# Side-chain changes in a nanobody designed against a betaproteobacterial DUF2577 domain-containing protein

Target, a DUF2577 domain-containing protein from Betaproteobacteria (possibly a single domain of it): MESFKLSGQEGLIGTTIQIVIDKEAWLTRNKFEISSDFVGFIPKDALGARGKADEDKYPARGVPVDFDYGIVQSKCDIATRSSGVMRPRDNSGMSKFLKYSNAKIGDVVCITKTGERSFKIALVRR

Starting nanobody (VHH, 120 residues): QVQLQESGGGLVQAGGSLRLSCAASGSTFGIFLMGWYRQAPGKQRELVAHSFGDGYTNYADSVKGRFTISRDNAKNTVYLQMNSLKPEDTAVYYCNAKALESSNRIADYWGQGTQVTVSS

Modelled complex:
């Protein structure tokens, strides 16, 4: 997203990013991904390699952060591709969130930074 | 298209209390987050407290245990009860609402601010 970049304040507590659920595979596999455009939103030390091929850019594991999905809480690092595409490493928390919220195409995952290493996840219906 | 109206600021002695109110009106259906920020002279605006629609609340470390955010679900109104006020709480306090609009953009709405001054 060349035209959308977070300002130099994207690491500030209170900042919210959005992820539109626009892929059926995300719903069938109960996952979402965070665009590389938002890499500055995440503490740098939380970025870990998604797989072995990504270890050229990222350590095998990052330092965990806290995710509050409402129905479930999770503490994990960020699994990051060399491209910068990210997701929380803990698939179980993300899966429970999407399933219990009954997420559908067009819904928006809003991630708000609530502390230096903590995030609140909400599903907002379109 | 969302309007925020703050009230409750003023001058208070250290150790005192104030209660801020913020009412949202207009097209409020997309609001998923309301909260309070503050800005002291020469400093960046900082989060004080958030209130999410599911009841989750979050506070800046500097105010935990002293400030309480609450929400009237029916009125789209958020409150900040500020107890044990200190001179370092002196700032302009801004209400914020975040809404997901039909364009899939998050819109931030801000009130005009209310001054809180805590004297020793």
């Amino acid at each position: 997203m060349e035209s959308f970049k977070l300002s130099g304040q994207e690491g500030l507590i209170g900042t919210t990013i959005q992820i539109v659920i626009d892929k059926e595979a995300w719903l069938t596999r109960n996952k979402f991904e965070i665009s590389s455009d938002f890499v500055g939103f995440i503490p740098k030390d939380a970025l870990g390699a998604r797989g072995k091929a990504d270890e050229d850019k990222y350590p095998a594991r990052g330092v965990p952060v806290d995710f509050d999905y409402g129905i479930v809480q999770s503490k994990c690092d960020i699994a990051t591709r060399s491209s910068g595409v990210m997701r929380p490493r803990d698939n179980s928390g993300m899966s429970k969130f999407l399933k219990y919220s009954n997420a559908k195409i067009g819904d928006v995952v809003c991630i708000t930074k609530t502390g230096e290493r903590s995030f609140k996840i909400a599903l907002v219906r379109r | 298209q969302v309007q925020l109206q703050e009230s409750g600021g003023g001058l208070v002695q250290a150790g005192g209390s104030l209660r801020l109110s913020c009412a949202a009106s207009g097209s409020t259906f997309g609001i998923f987050l309301m909260g309070w920020y503050r800005q002291a002279p020469g400093k960046q605006r900082e989060l004080v407290a958030h209130s999410f629609g599911d009841g989750y609340t979050n506070y800046a470390d500097s105010v935990k245990g002293r400030f309480t955010i609450s929400r009237d679900n029916a009125k789209n109104t958020v409150y900040l009860q500020m107890n044990s006020l200190k001179p370092e709480d002196t700032a302009v306090y801004y209400c914020n609402a975040k809404a997901l609009e039909s364009s899939n953009r998050i819109a931030d709405y801000w009130g005009q601010g209310t001054q809180v001054t805590v004297s020793s």

The site is mainly a surface of strands. In the starting model, the nanobody's CDR1 covers target T16, C110 and V124, its CDR2 lies against target D68, T112, T114 and K120, and its CDR3 reaches target G14, T16, Q18 and V108. Residues are numbered sequentially along each chain, without an antibody scheme.

All structures and binding effects here are calculated, and only experiments could confirm them. Each mutant is built on the current lead and compared with it.

## 1. N104->G

In the N104->G variant, predicted recognition of the target is better. N104 in CDR3 rests against target V20 and hydrogen-bonds through its backbone to target Q18. Glycine gives up the V20 contact but keeps the bond, which needs no side chain. Its flexibility may let the loop settle with less strain. This mutant becomes the current lead.

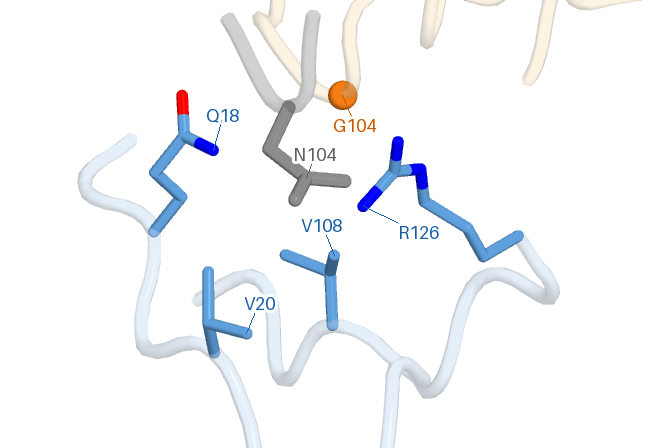
N104->G near Q18, V20, V108 and R126, with the old side chain gray, the new residue orange and target residues blue. Dashes in these pictures mark polar contacts in a single prediction; a bond that most other predictions lack is treated as absent in the text.

## 2. F52->M and Y56->D

The F52->M and Y56->D changes are predicted to compromise affinity severely. In the lead, these CDR2 rings both lie against target K120, with F52 also contacting T112 and Y56 contacting D68 and T114. The mutant yields no reliable model of the complex. Removing both rings may strip too much packing from this patch, but the changes cannot be judged separately. Neither is kept.

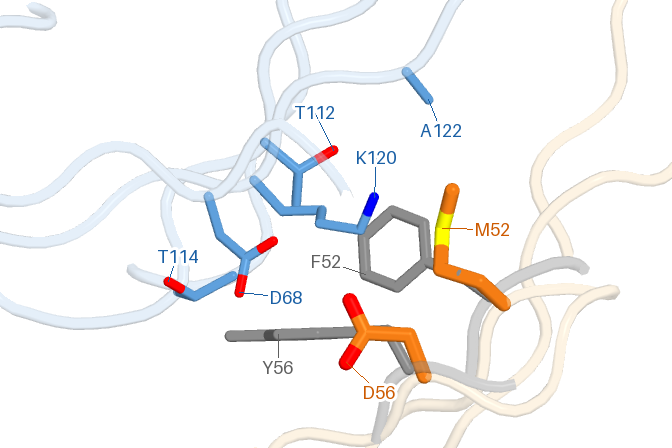
F52->M and Y56->D overlaid on the lead's pose, near target D68, T112, T114 and K120.

## 3. Y56->Q, L100->W and S102->D

Under Y56->Q, L100->W and S102->D, the interface is expected to become much weaker. Besides replacing the CDR2 tyrosine, this mutant alters CDR3, where L100 sits on target V108 and V124 and S102 grazes target R126. No dependable binding arrangement emerges. Tryptophan may be too bulky for the valine patch, although any of the three changes could be responsible. The lead stands.

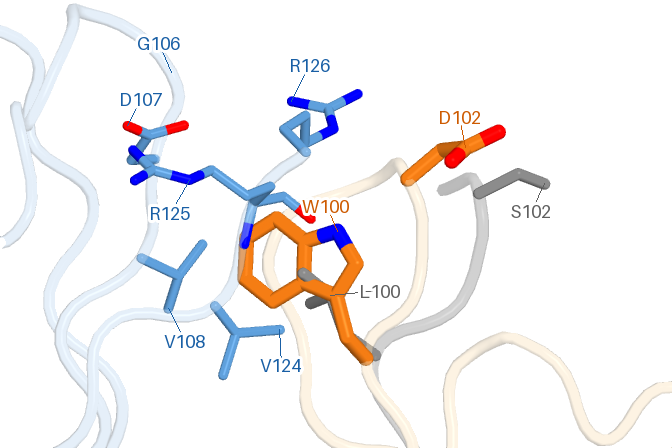
L100->W and S102->D overlaid on the lead's pose, near target V108, V124 and R126.

## 4. Y56->H, N58->D and S103->K

With Y56->H, N58->D and S103->K, modelled recognition is far poorer, and the nanobody cannot be placed with confidence. In the lead, Y56 and N58 of CDR2 both contact target T114, with N58 hydrogen-bonding to its backbone. Aspartate lacks asparagine's donor group, while lysine at 103 in CDR3 brings positive charge near target R126. Either could hurt, as could the smaller ring at 56. All three are dropped.

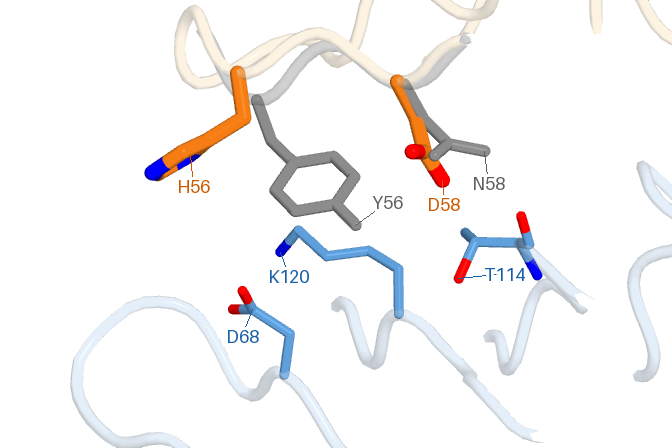
Y56->H and N58->D overlaid on the lead's pose, near target D68, T114 and K120.

## 5. R105->K

The R105->K change sharply reduces predicted affinity. R105 in CDR3 lies against target E2 and forms a salt bridge with it, whereas the lysine mutant has no credible docked structure. Lysine keeps the charge but is shorter and offers fewer hydrogen-bonding geometries. That may matter in this lead, though the contacts hardly explain so large an effect. Arginine stays.

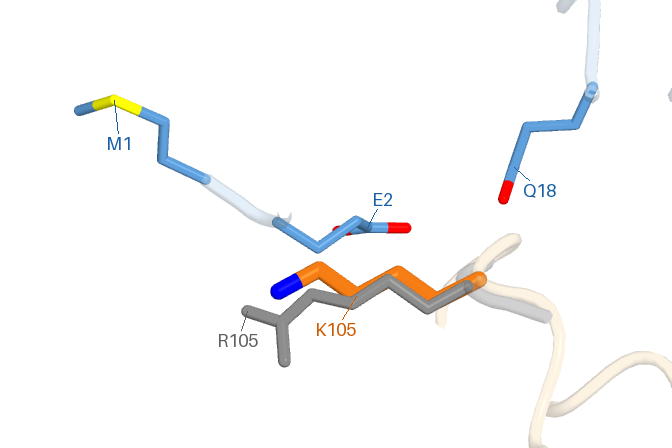
R105->K overlaid on the lead's pose, near target M1, E2 and Q18.

## 6. Y56->F and K98->Q

Under Y56->F and K98->Q, the computed interface becomes stronger. F56 keeps the tyrosine's contacts with target D68 and K120 but leaves T114, which nanobody H50 and F52 now touch. In CDR3, Q98 retains the lysine's hydrogen bond to the target G14 backbone and replaces simple packing on target T16 with a hydrogen bond. A neutral amide plausibly suits this uncharged strand, though the gain belongs to the pair. Both changes enter the lead.

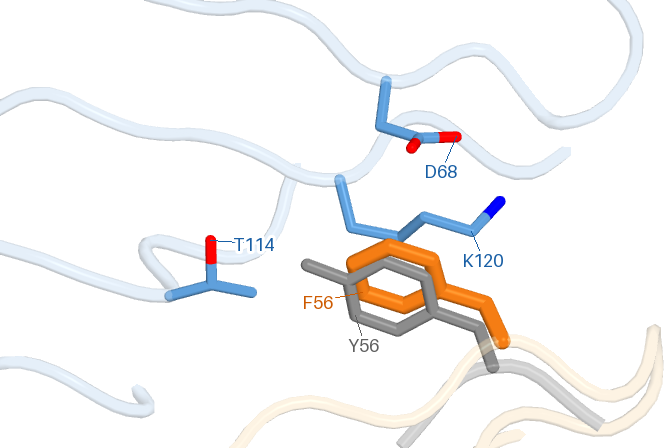
Y56->F beside target D68, T114 and K120.

## 7. F56->E

In the F56->E variant, predicted recognition is essentially intact. The ring's packing on target D68 and K120 gives way to a salt bridge with K120 and a close approach to the like-charged D68. Attraction and repulsion may roughly cancel. A ring at 56 is evidently dispensable in this lead, but with nothing gained, F56 remains.

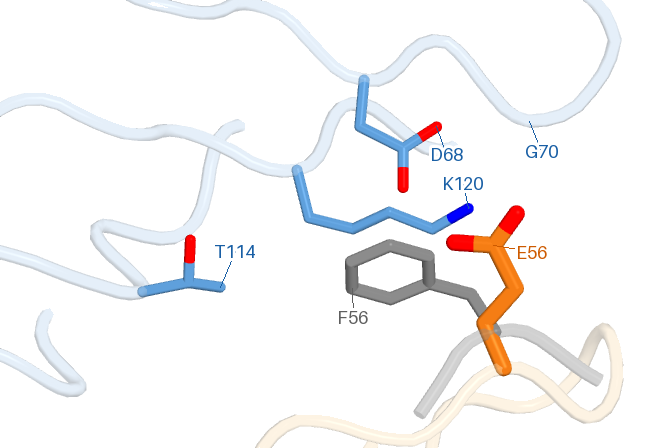
F56->E beside target D68, G70, T114 and K120.

## 8. F32->V, L100->V and E101->D

Together, F32->V, L100->V and E101->D boost predicted affinity. V32 in CDR1 keeps the phenylalanine's contacts with target C110 and V124 but releases T16. V100 stays on target V108 and V124 and adds R126, which D101 also brushes, whereas E101 had no consistent partner.

Elsewhere, nanobody L33 meets target T112, and Q98 gains a hydrogen bond to the target T16 backbone. Nanobody H50 shifts from target T114 to G14, F52 also leaves T114, and G104 loses its bond to target Q18. Smaller side chains may let the loops sit closer to the strands, but no single change can be credited. All three are carried forward.

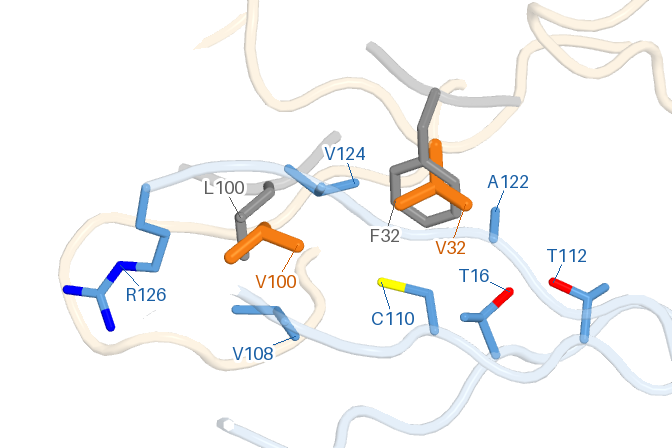
L100->V and F32->V near target T16, V108, C110, V124 and R126.

## 9. N58->T, S103->R and D108->P

Under N58->T, S103->R and D108->P, the interface is predicted to weaken greatly, and no trustworthy complex results. The shorter threonine may miss the bond that N58 makes to the target T114 backbone. Arginine at 103 again places positive charge near target R126. Proline could distort the end of CDR3, where D108 contacts target L6. These explanations cannot be separated, and the lead is unchanged.

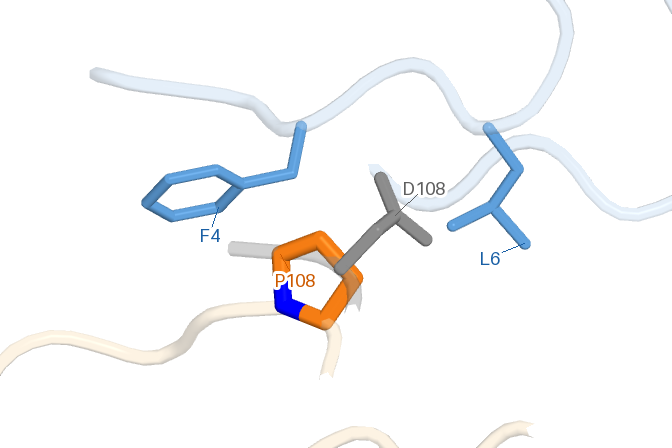
D108->P overlaid on the lead's pose, near target F4 and L6.

## 10. L33->V

In the L33->V variant, computed recognition is about the same. L33 in CDR1 rests on target T112, while the shorter valine only skims target T16. Framework residue L47 also loses touch with target I13. Both lost contacts therefore appear to contribute little. Leucine is retained.

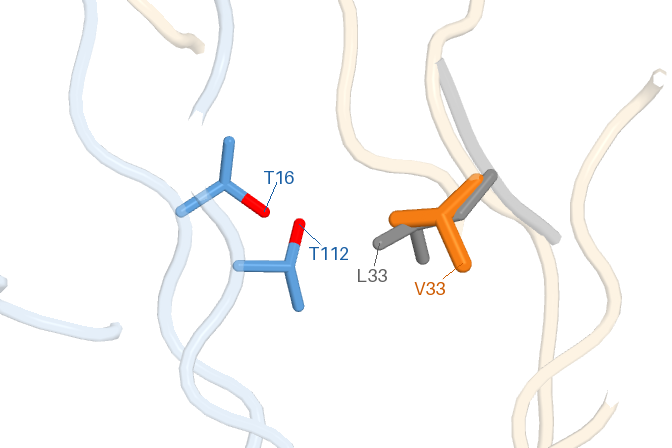
L33->V beside target T16 and T112.

## 11. V100->L and G104->T

The V100->L and G104->T changes cut predicted affinity substantially. Leucine keeps target V124 but loses the valine's contacts with V108 and R126. T104 contacts target R126 and restores the backbone bond to Q18, both residues that glycine only grazed.

Nanobody I106 gains target C110 but loses I17, framework Y37 leaves target L6, and Q98 loses its bond to the target T16 backbone. The added bulk may displace CDR3, so that a regained hydrogen bond comes at a cost elsewhere. Neither change is adopted.

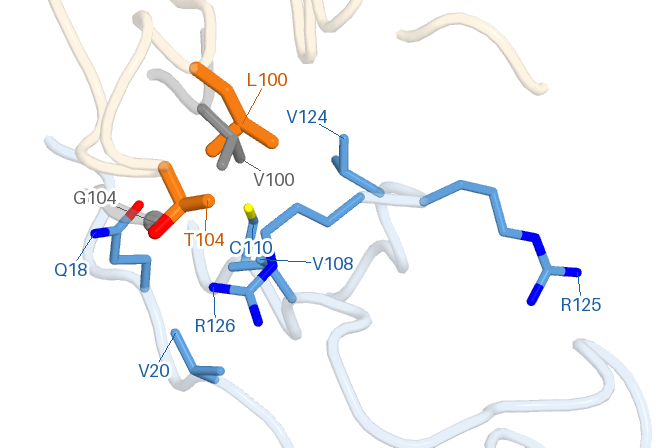
V100->L and G104->T near target Q18, V108, V124 and R126.

## 12. F29->S, A107->G and D108->A

Under F29->S, A107->G and D108->A, the modelled interface is neither stronger nor weaker. F29 in CDR1 has no persistent target contact, and serine only skims target V124. CDR3 position 107 makes no lasting contact as either residue. A108 retains just a trace of the aspartate's packing on target L6, and nanobody L47 loses target I13. These positions seem peripheral, and the lead stays.

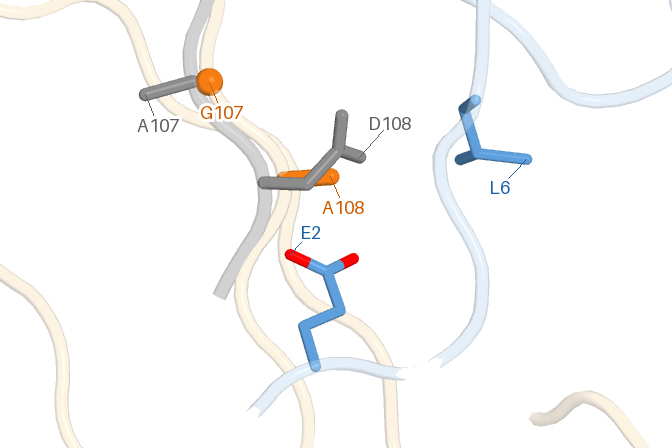
D108->A and A107->G near target E2 and L6.

## 13. F29->S

Alone, F29->S leaves predicted recognition intact. Serine again just brushes target V124, where phenylalanine had no stable contact. This supports the view that the ring adds little to the interface. The change is not carried forward.

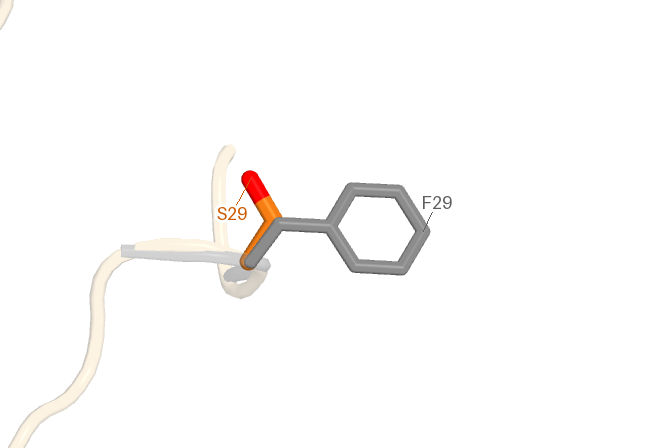
F29->S, with no target residue close enough to be drawn.

## 14. L33->T, D54->Y and D101->E

The L33->T, D54->Y and D101->E changes are expected to compromise affinity heavily, and the mutant has no well-defined placement. In the lead, L33 contacts target T112, D54 in CDR2 forms a salt bridge with target K120, and D101 grazes target R126. Losing the salt bridge is a plausible cause, since valine is tolerated at 33 and earlier leads carry E101, but this remains an inference. The lead is kept.

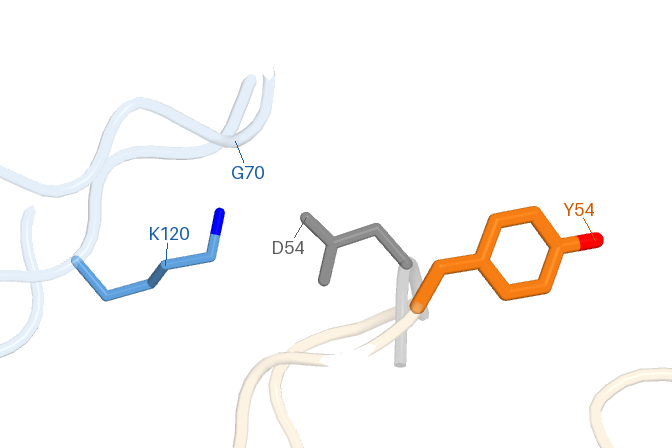
D54->Y overlaid on the lead's pose, near target G70 and K120.

## 15. R105->K

Under R105->K in this later lead, the predicted interface is about as strong as before. R105 now lies against target Q18, without the E2 salt bridge, and lysine makes the same contact. The contrast with mutant 5 suggests that a change's effect depends on the partner its position faces in a given design. R105 is retained.

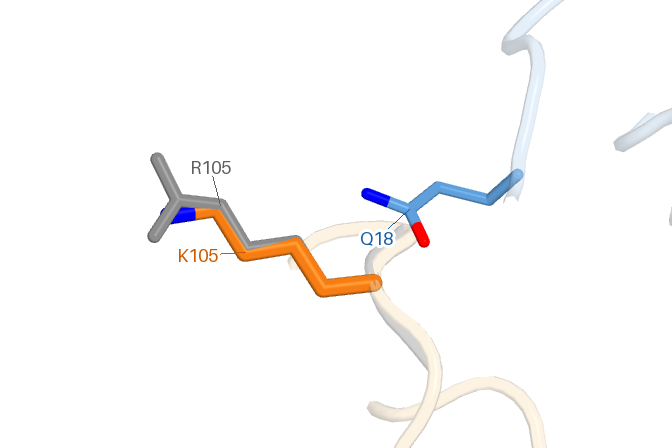
R105->K beside target Q18.

## Final design and preferences of the target

The best design is mutant 8, which carries F32->V, Y56->F, K98->Q, L100->V, E101->D and N104->G. Its complex is modelled with confidence, and its predicted binding is far better than that of the starting nanobody.

Final nanobody: QVQLQESGGGLVQAGGSLRLSCAASGSTFGIVLMGWYRQAPGKQRELVAHSFGDGFTNYADSVKGRFTISRDNAKNTVYLQMNSLKPEDTAVYYCNAQAVDSSGRIADYWGQGTQVTVSS

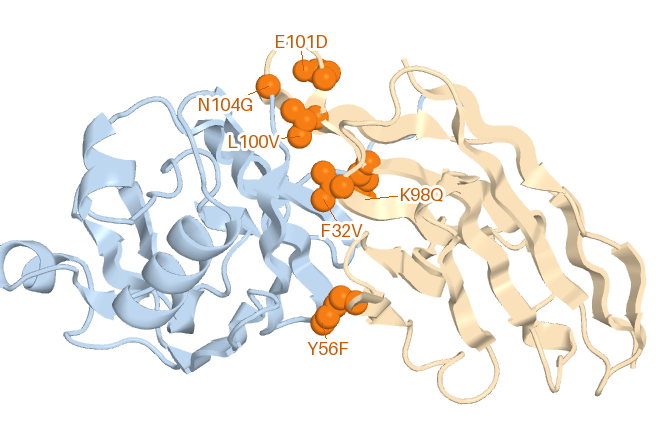
The final complex, with the target pale blue, the nanobody pale orange and side chains that differ from the start as orange spheres.

The predictions favor compact hydrophobic side chains at nanobody 32 and 100, over target V108, C110 and V124, with glycine at 104. Along the target strand from G14 to Q18, they favor a neutral hydrogen-bonding amide at 98, accompanied by the packing and backbone bond of I106. In CDR2, every lead keeps F52 and the acidic D54 against target K120, and N58 at the T114 backbone. Position 56 accepts phenylalanine or glutamate. Framework Y37, R45, Y94 and W110 cover target M1, F4 and L6, although their importance is untested.

Nanobody positions 29, 33, 107 and 108 tolerate the smaller residues of mutants 10, 12 and 13, while lysine at 105 depends on context. The predictions argue against added bulk at 100 and 104, positive charge at 103, proline at 108, and replacement of F52, D54 or N58. Each of these cautions rests on combined changes, so none is established individually.